# Minibinder mutations against the Ebg operon repressor

The binder covered an exposed strand edge of the gammaproteobacterial Ebg operon repressor, along with an adjacent helix and nearby loops. Its third strand paired with that edge, and its own helix lay against the target's. No experiment stands behind these structures or binding outcomes; all are predictions.

Target sequence: MTDNICFIDFHEPGSGYDAVDIDLARISKEIIDFYINQGVNRIGFIGGEDEPGKADIREVAFAEYGRLKQVVREEDIWRGGFSSSSGYELAKQMLAREDYPKALFVASDSIAIGVLRAIHERGLNIPQDISLISVNDIPTARFTFPPLSTVRIHSEMMGSQGVNLVYEKARDGRALPLLVFVPSKLKLRGTTR

Starting binder and first template: MNYKLKITVRPKDDSSDVLAEKELILTPEEILQQGKATDSEEVSEAGDLAILQLELTPVPDSN

Predicted structure:
């Protein structure tokens, strides 16, 4: 018998527990495809770690799909923490190079806030000189300068679906574990063309 | 019958620490309303490094 547990924003195949999650690999592919459809042939990635030394799912999907589409270079992947200070320092490292990508996939809005600052401090224009897309759509994303193009995560629906799953299992005795993917939506604002 | 809803936030690493935990005792009607009004707080940096977990168990009869 498995305890009546549901994970939100996480799942482990074969665990026997319910989960409500988002498909970060598909999101990563959608961001890459957006850039490709705009004629971009070189995309950079700035992200964080799940555990020390371990690439996040967004980075893994970016590297794999970007390599397949021939729009990613190994040197154009920066990894640090999931924080604004990490994004700031990593973007400064990128901008210090002679040659750097002009279209960025930034793993989270928090990181993107720091990236925006670094780009502005160099006197560069967004999106004209460098464009970026991030993930989460935190409340402040519409108030950055420019307003941040980002993928909206429907956290309220994820929470409500998780409660529905645990209640259904408790009420009805459902034996099979369920994995529910809640769709996401790219919100185009001012950091993309 | 009432239910205990336990909401747990844990770090993603194997330490299995508990960062935050909340328990609610809910009627079936209250659970249904929680399902419609459940909201995840936007703590973006912590959210990227943590797992959110729900557990629901029936409250035993008081006998």
């Amino acid at each position: 018998m498995t305890d009546n547990i549901c994970f939100i924003d996480f799942h482990e195949p074969g665990s026997g527990y319910d989960a409500v999650d988002i498909d970060l690999a598909r999101i990563s592919k959608e961001i890459i495809d957006f850039y490709i459809n705009q004629g971009v042939n070189r995309i950079g990635f700035i992200g964080g770690e799940d555990e020390p030394g371990k690439a996040d799912i967004r980075e893994v999907a970016f590297a794999e799909y970007g390599r397949l589409k021939q729009v990613v270079r190994e040197e154009d992947i920066w990894r640090g923490g999931f924080s604004s200070s990490s994004g700031y320092e990593l973007a400064k490292q990128m901008l210090a190079r002679e040659d750097y990508p002009k279209a960025l996939f930034v793993a989270s809005d928090s990181i993107a806030i720091g990236v925006l600052r670094a780009i502005h401090e160099r006197g560069l224009n967004i999106p004209q000189d460098i464009s970026l897309i991030s993930v989460n759509d935190i409340p402040t994303a519409r108030f950055t300068f420019p307003p941040l193009s980002t993928v909206r995560i429907h956290s309220e629906m994820m929470g409500s679906q998780g409660v529905n799953l645990v209640y259904e299992k408790a009420r009805d005795g459902r034996a099979l574990p369920l994995l529910v993917f809640v769709p996401s939506k790219l919100k185009l604002r001012g950091t993309t063309r | 019958m009432n239910y205990k809803l336990k909401i747990t936030v844990r770090p993603k690493d194997d330490s299995s620490d508990v960062l935050a935990e909340k328990e609610l005792i809910l009627t079936p009607e209250e659970i249904l309303q929680q399902g419609k009004a459940t909201d995840s707080e936007e703590v973006s940096e912590a959210g990227d490094l943590a797992i959110l977990q729900l557990e629901l168990t029936p409250v035993p009869d008081s006998n």

## Trial 1: Q53L

Binder Gln53, on the pairing strand, rested against target Ile5 and Phe7. My read on Q53L was probably no real difference in predicted affinity. Leucine touched the same residues, so extra hydrophobicity apparently added little, and Gln53 stayed.

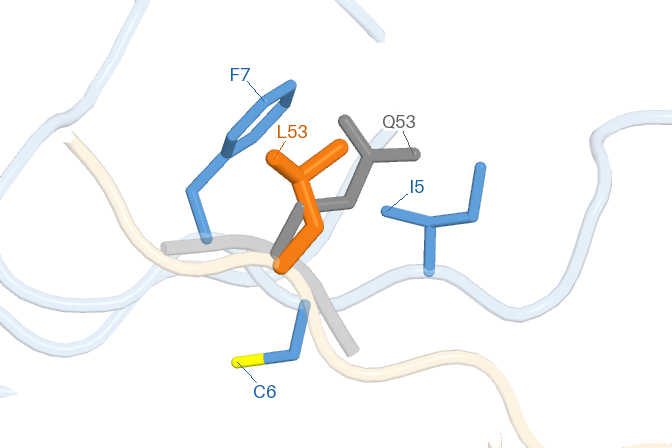
Q53L beside target Ile5, Cys6 and Phe7, with the old side chain gray, the new one orange and target residues blue. Throughout, dashed lines are the polar contacts of just the one model drawn; the description keeps to bonds found in a majority of the models.

## Trial 2: L49Q

Binder loop residue Leu49 leaned on target Phe82. For the L49Q variant, computed affinity held steady. Glutamine preserved the contact, suggesting that a fully nonpolar side chain was unnecessary. The template was unchanged.

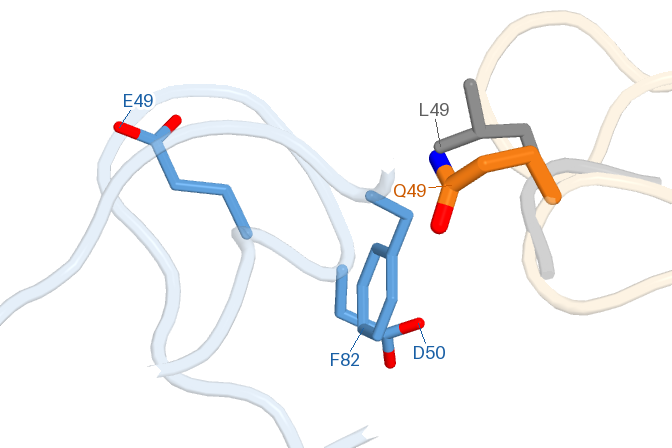
L49Q with target Glu49, Asp50 and Phe82.

## Trial 3: D14E

Asp14, in another binder loop, had no lasting contact with the target. With D14E, modelled binding stayed put. The longer glutamate approached the similarly charged target Glu51, which offered no obvious benefit, and was not kept.

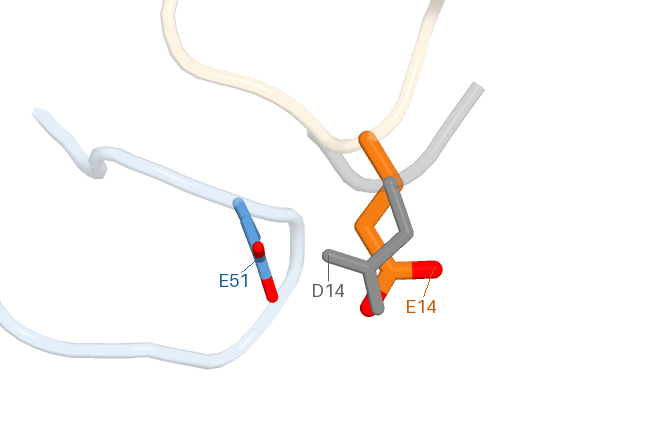
D14E with target Glu51.

## Trial 4: S15H

Neighboring binder Ser15 also lacked a consistent partner. The predicted affinity conferred by S15H exceeded that of the template. Histidine reached target Phe10, probably because its ring could cover aromatic surface beyond serine's reach. S15H entered the template.

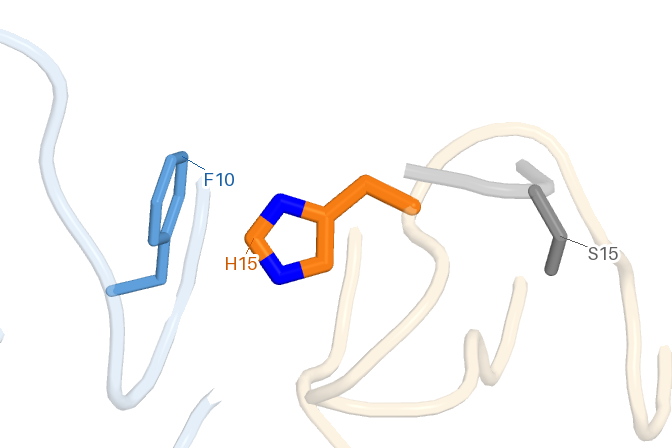
S15H with target Phe10, the old binder superimposed on the new pose.

## Trial 5: K36H/L56I

Binder helix residue Lys36 grazed target Glu156 and Ser160, while strand residue Leu56 made a backbone hydrogen bond with target Asn4 and touched Val166 and Tyr167. I read the K36H/L56I prediction as a probable loss in affinity. His36 settled against Glu156, and Ile56 kept leucine's partners. The contacts did not explain the loss or single out either mutation, and both were dropped.

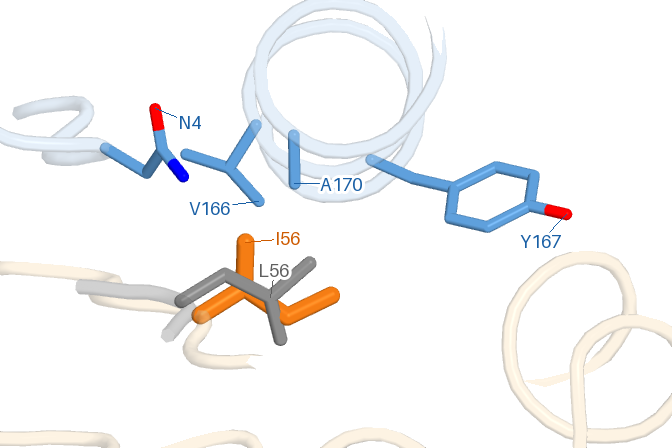
L56I with target Asn4, Val166, Tyr167 and Ala170.

## Trial 6: L32K

Leu32, on the binder helix, lay against target Tyr167. For L32K, expected affinity was essentially unchanged. Lysine made no persistent contact, implying that this piece of packing contributed little. Leu32 remained.

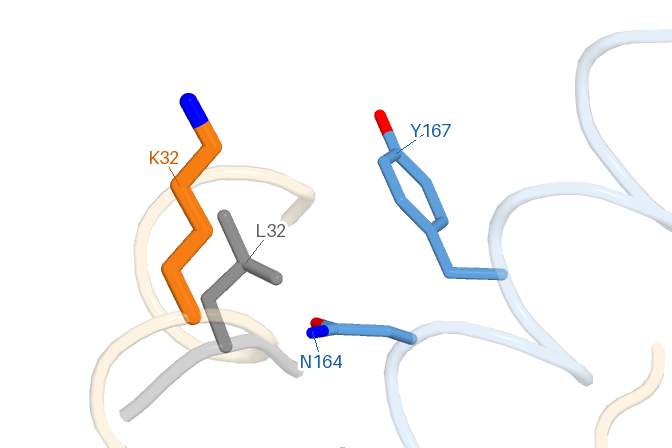
L32K with target Asn164 and Tyr167.

## Trial 7: I51F

Binder Ile51, on the pairing strand, touched target Phe7 and Phe10. With I51F in place, predicted binding went up. Phenylalanine retained both partners and added target Asp9, so the larger ring plausibly covered this aromatic patch more fully. I51F was carried forward.

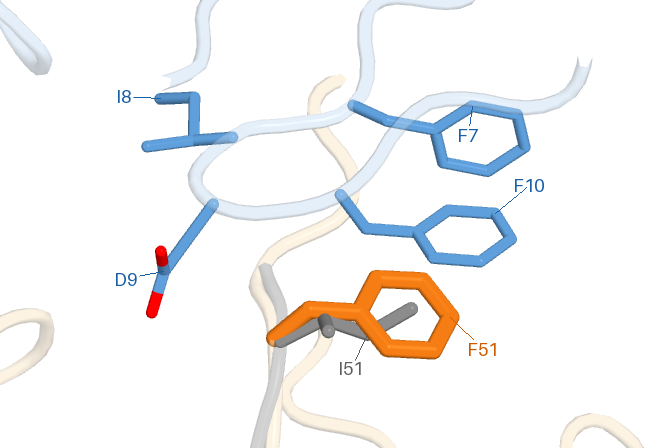
I51F with target Phe7, Ile8, Asp9 and Phe10.

## Trial 8: S40Q

Binder helix residue Ser40 only brushed target Ser155 and Glu156. The computed affinity conferred by S40Q roughly equalled the template's. Glutamine made firmer contact with Glu156, perhaps too little to repay immobilizing a flexible side chain. Ser40 stayed.

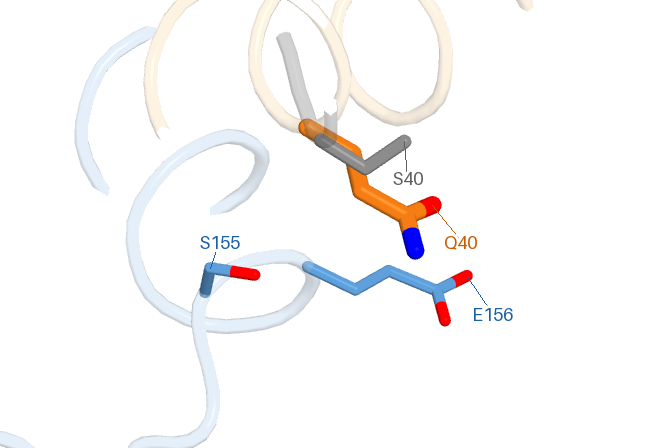
S40Q with target Ser155 and Glu156.

## Trial 9: I31L/D39V

On the binder helix, Ile31 touched target Tyr167, while Asp39 skimmed target Ser155, Glu156 and Gly159. My read on I31L/D39V was a probable gain in modelled affinity.

Leu31 kept Tyr167 and added target Val163, while Val39 nestled against Gly159 and Val163. Binder Lys36 also engaged target Ser160 and Val163, although binder Asp48 lost target Arg58 and Phe82. Glycine leaves room for a helix to approach closely, and valine likely suited that space better than an acid near Glu156. Neither mutation was tested alone, so the credit belonged to the pair, and both joined the template.

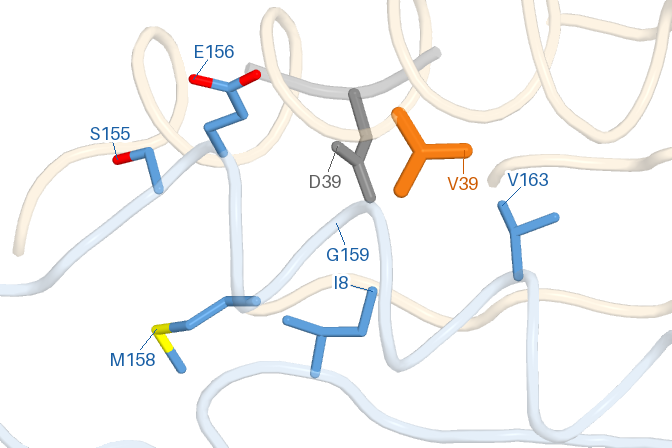
D39V with target Ile8, Ser155, Glu156, Met158, Gly159 and Val163.

## Trial 10: Y3M

Tyr3, on the binder's first strand, met target Tyr167 and Ala170. For the Y3M variant, predicted affinity held level. Methionine retained only Tyr167, suggesting that the Ala170 contact was dispensable. The template kept tyrosine.

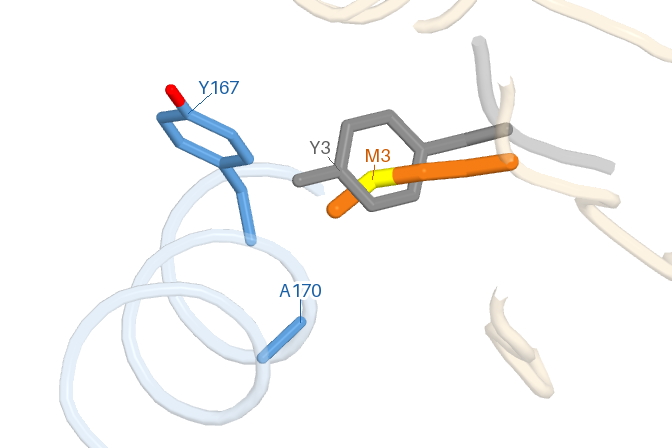
Y3M with target Tyr167 and Ala170.

## Trial 11: V43E/L52F

Binder helix residue Val43 touched target Ile8 and Ser155, and strand residue Leu52 met Ile8 through packing and a backbone hydrogen bond. With V43E/L52F, computed binding stayed about where it was.

Phe52 preserved leucine's contacts. Glu43 left Ile8, hydrogen-bonded to Ser155 and reached target Met158 and Asp9. Repulsion from Asp9 may have offset the new interactions, though the two mutations could also have masked each other. Neither was kept.

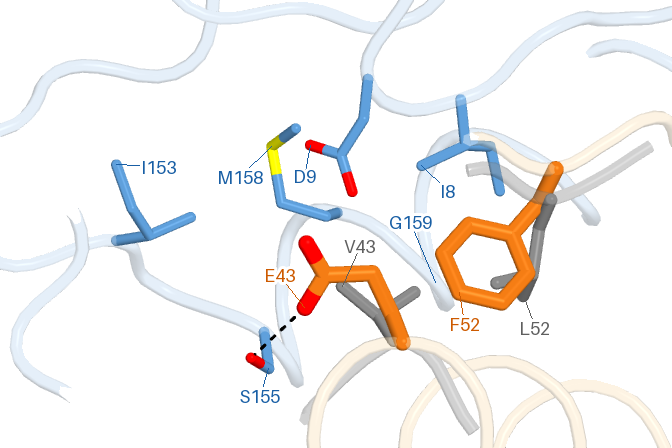
V43E/L52F with target Ile8, Asp9, Ile153, Ser155, Met158 and Gly159.

## Trial 12: D13S

Binder loop residue Asp13 had no regular target partner in this template. The predicted affinity conferred by D13S surpassed the template's. Serine only grazed target Asp50 and Glu51, so relief of charge repulsion seemed a likelier cause than direct packing. Elsewhere, binder Lys12 gained contact with target Asp50, binder Val43 reached target Met158, and binder Asp48 exchanged partners. D13S was adopted.

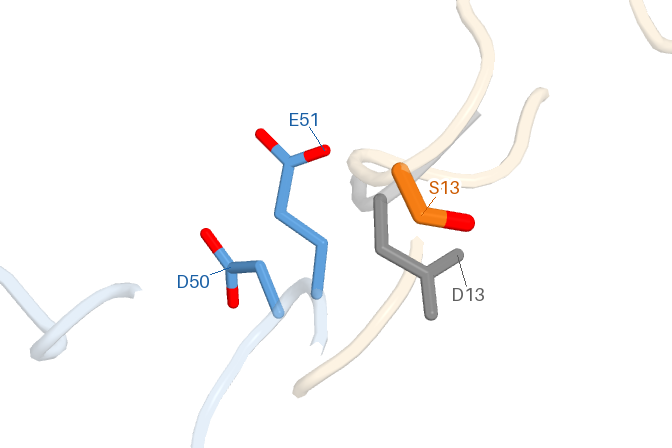
D13S with target Asp50 and Glu51, the old binder superimposed on the new pose.

## Trial 13: K36F/V43Y

Binder Lys36 by now hydrogen-bonded to target Ser160 and Asn164 and touched Val163, while binder Val43 contacted target Ile8, Ser155 and Met158. I read K36F/V43Y as probably making no real difference to predicted affinity.

Phe36 covered the same partners without the hydrogen bonds, and Tyr43 extended to target Asp9 and Ile153. Broader packing may have balanced the lost polar interactions. The template stood.

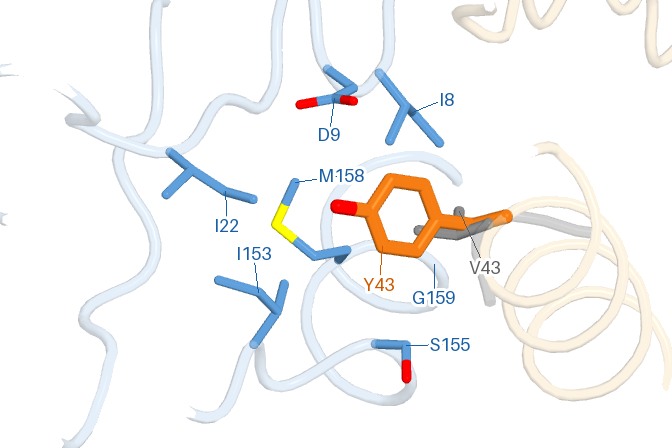
V43Y with target Ile8, Asp9, Ile22, Ile153, Ser155, Met158 and Gly159.

## Trial 14: L49N

Binder Leu49 still rested on target Phe82. For the L49N variant, modelled affinity held steady. Asparagine kept that contact, as glutamine had, again suggesting a tolerant loop position. Leucine was retained.

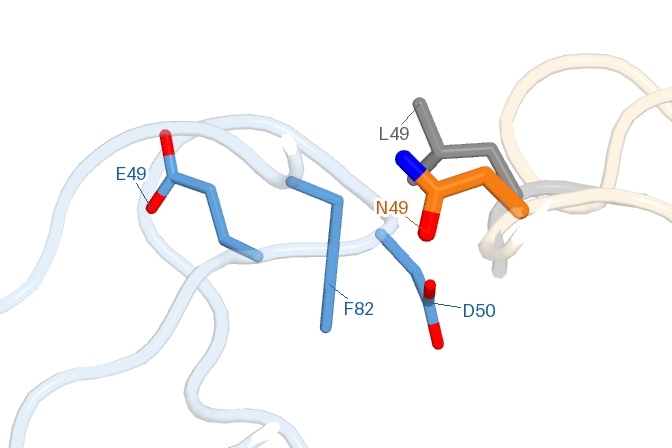
L49N with target Glu49, Asp50 and Phe82.

## Trial 15: S40T

Binder Ser40 now touched target Glu156 and hydrogen-bonded to its backbone. With S40T, expected binding stayed put. Threonine kept the packing without the hydrogen bond, which therefore seemed to matter little. The mutation was set aside.

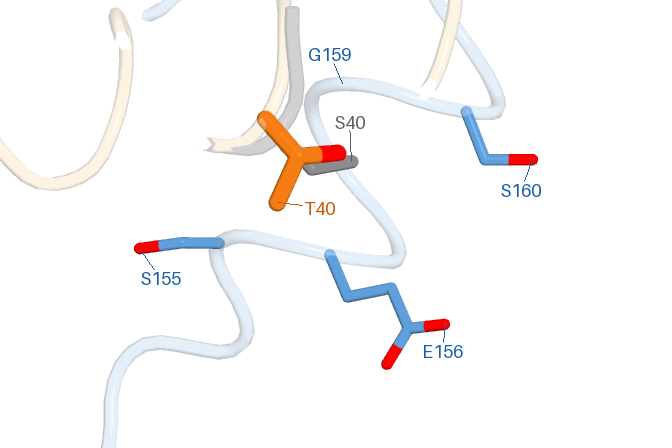
S40T with target Ser155, Glu156, Gly159 and Ser160.

## The combination D13S/S15H/I31L/D39V/I51F

The template from trial 12 was the best design overall, with a confidently modelled interface and predicted binding far better than the starting binder's.

Final sequence: MNYKLKITVRPKSDHSDVLAEKELILTPEELLQQGKATVSEEVSEAGDLAFLQLELTPVPDSN

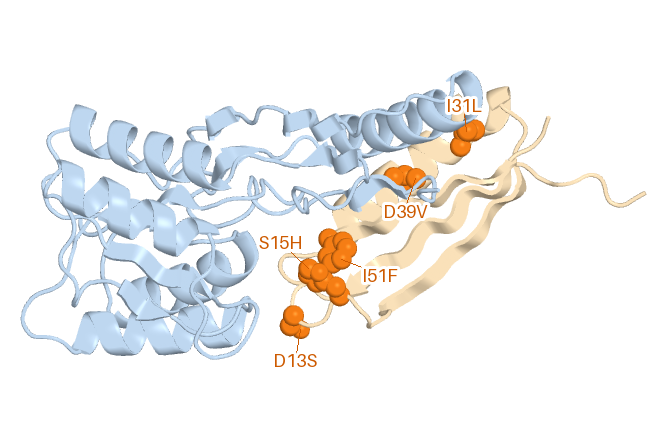
The final complex, with the target pale blue, the binder pale orange and side chains that differ from the start as orange spheres.

## What this target wants from a binder

The predictions favored a binder strand paired through positions 52, 54 and 56 with the backbone of target Ile8, Cys6 and Asn4, with Leu54 and Leu56 also reaching the target helix. They rewarded rings at binder positions 15 and 51 around target Phe10, and the aliphatic pair Leu31 and Val39 along target Gly159, Val163 and Tyr167. Neutral serine was preferred at binder position 13, near target Asp50 and Glu51.

The predictions argued against aspartate at binder position 13, possibly also at 39, and against the K36H/L56I combination. Binder positions 3, 14, 32, 40, 49 and 53 tolerated the substitutions tried without a computed benefit, and larger side chains at 43, tested only in pairs, added contacts without improving predicted binding.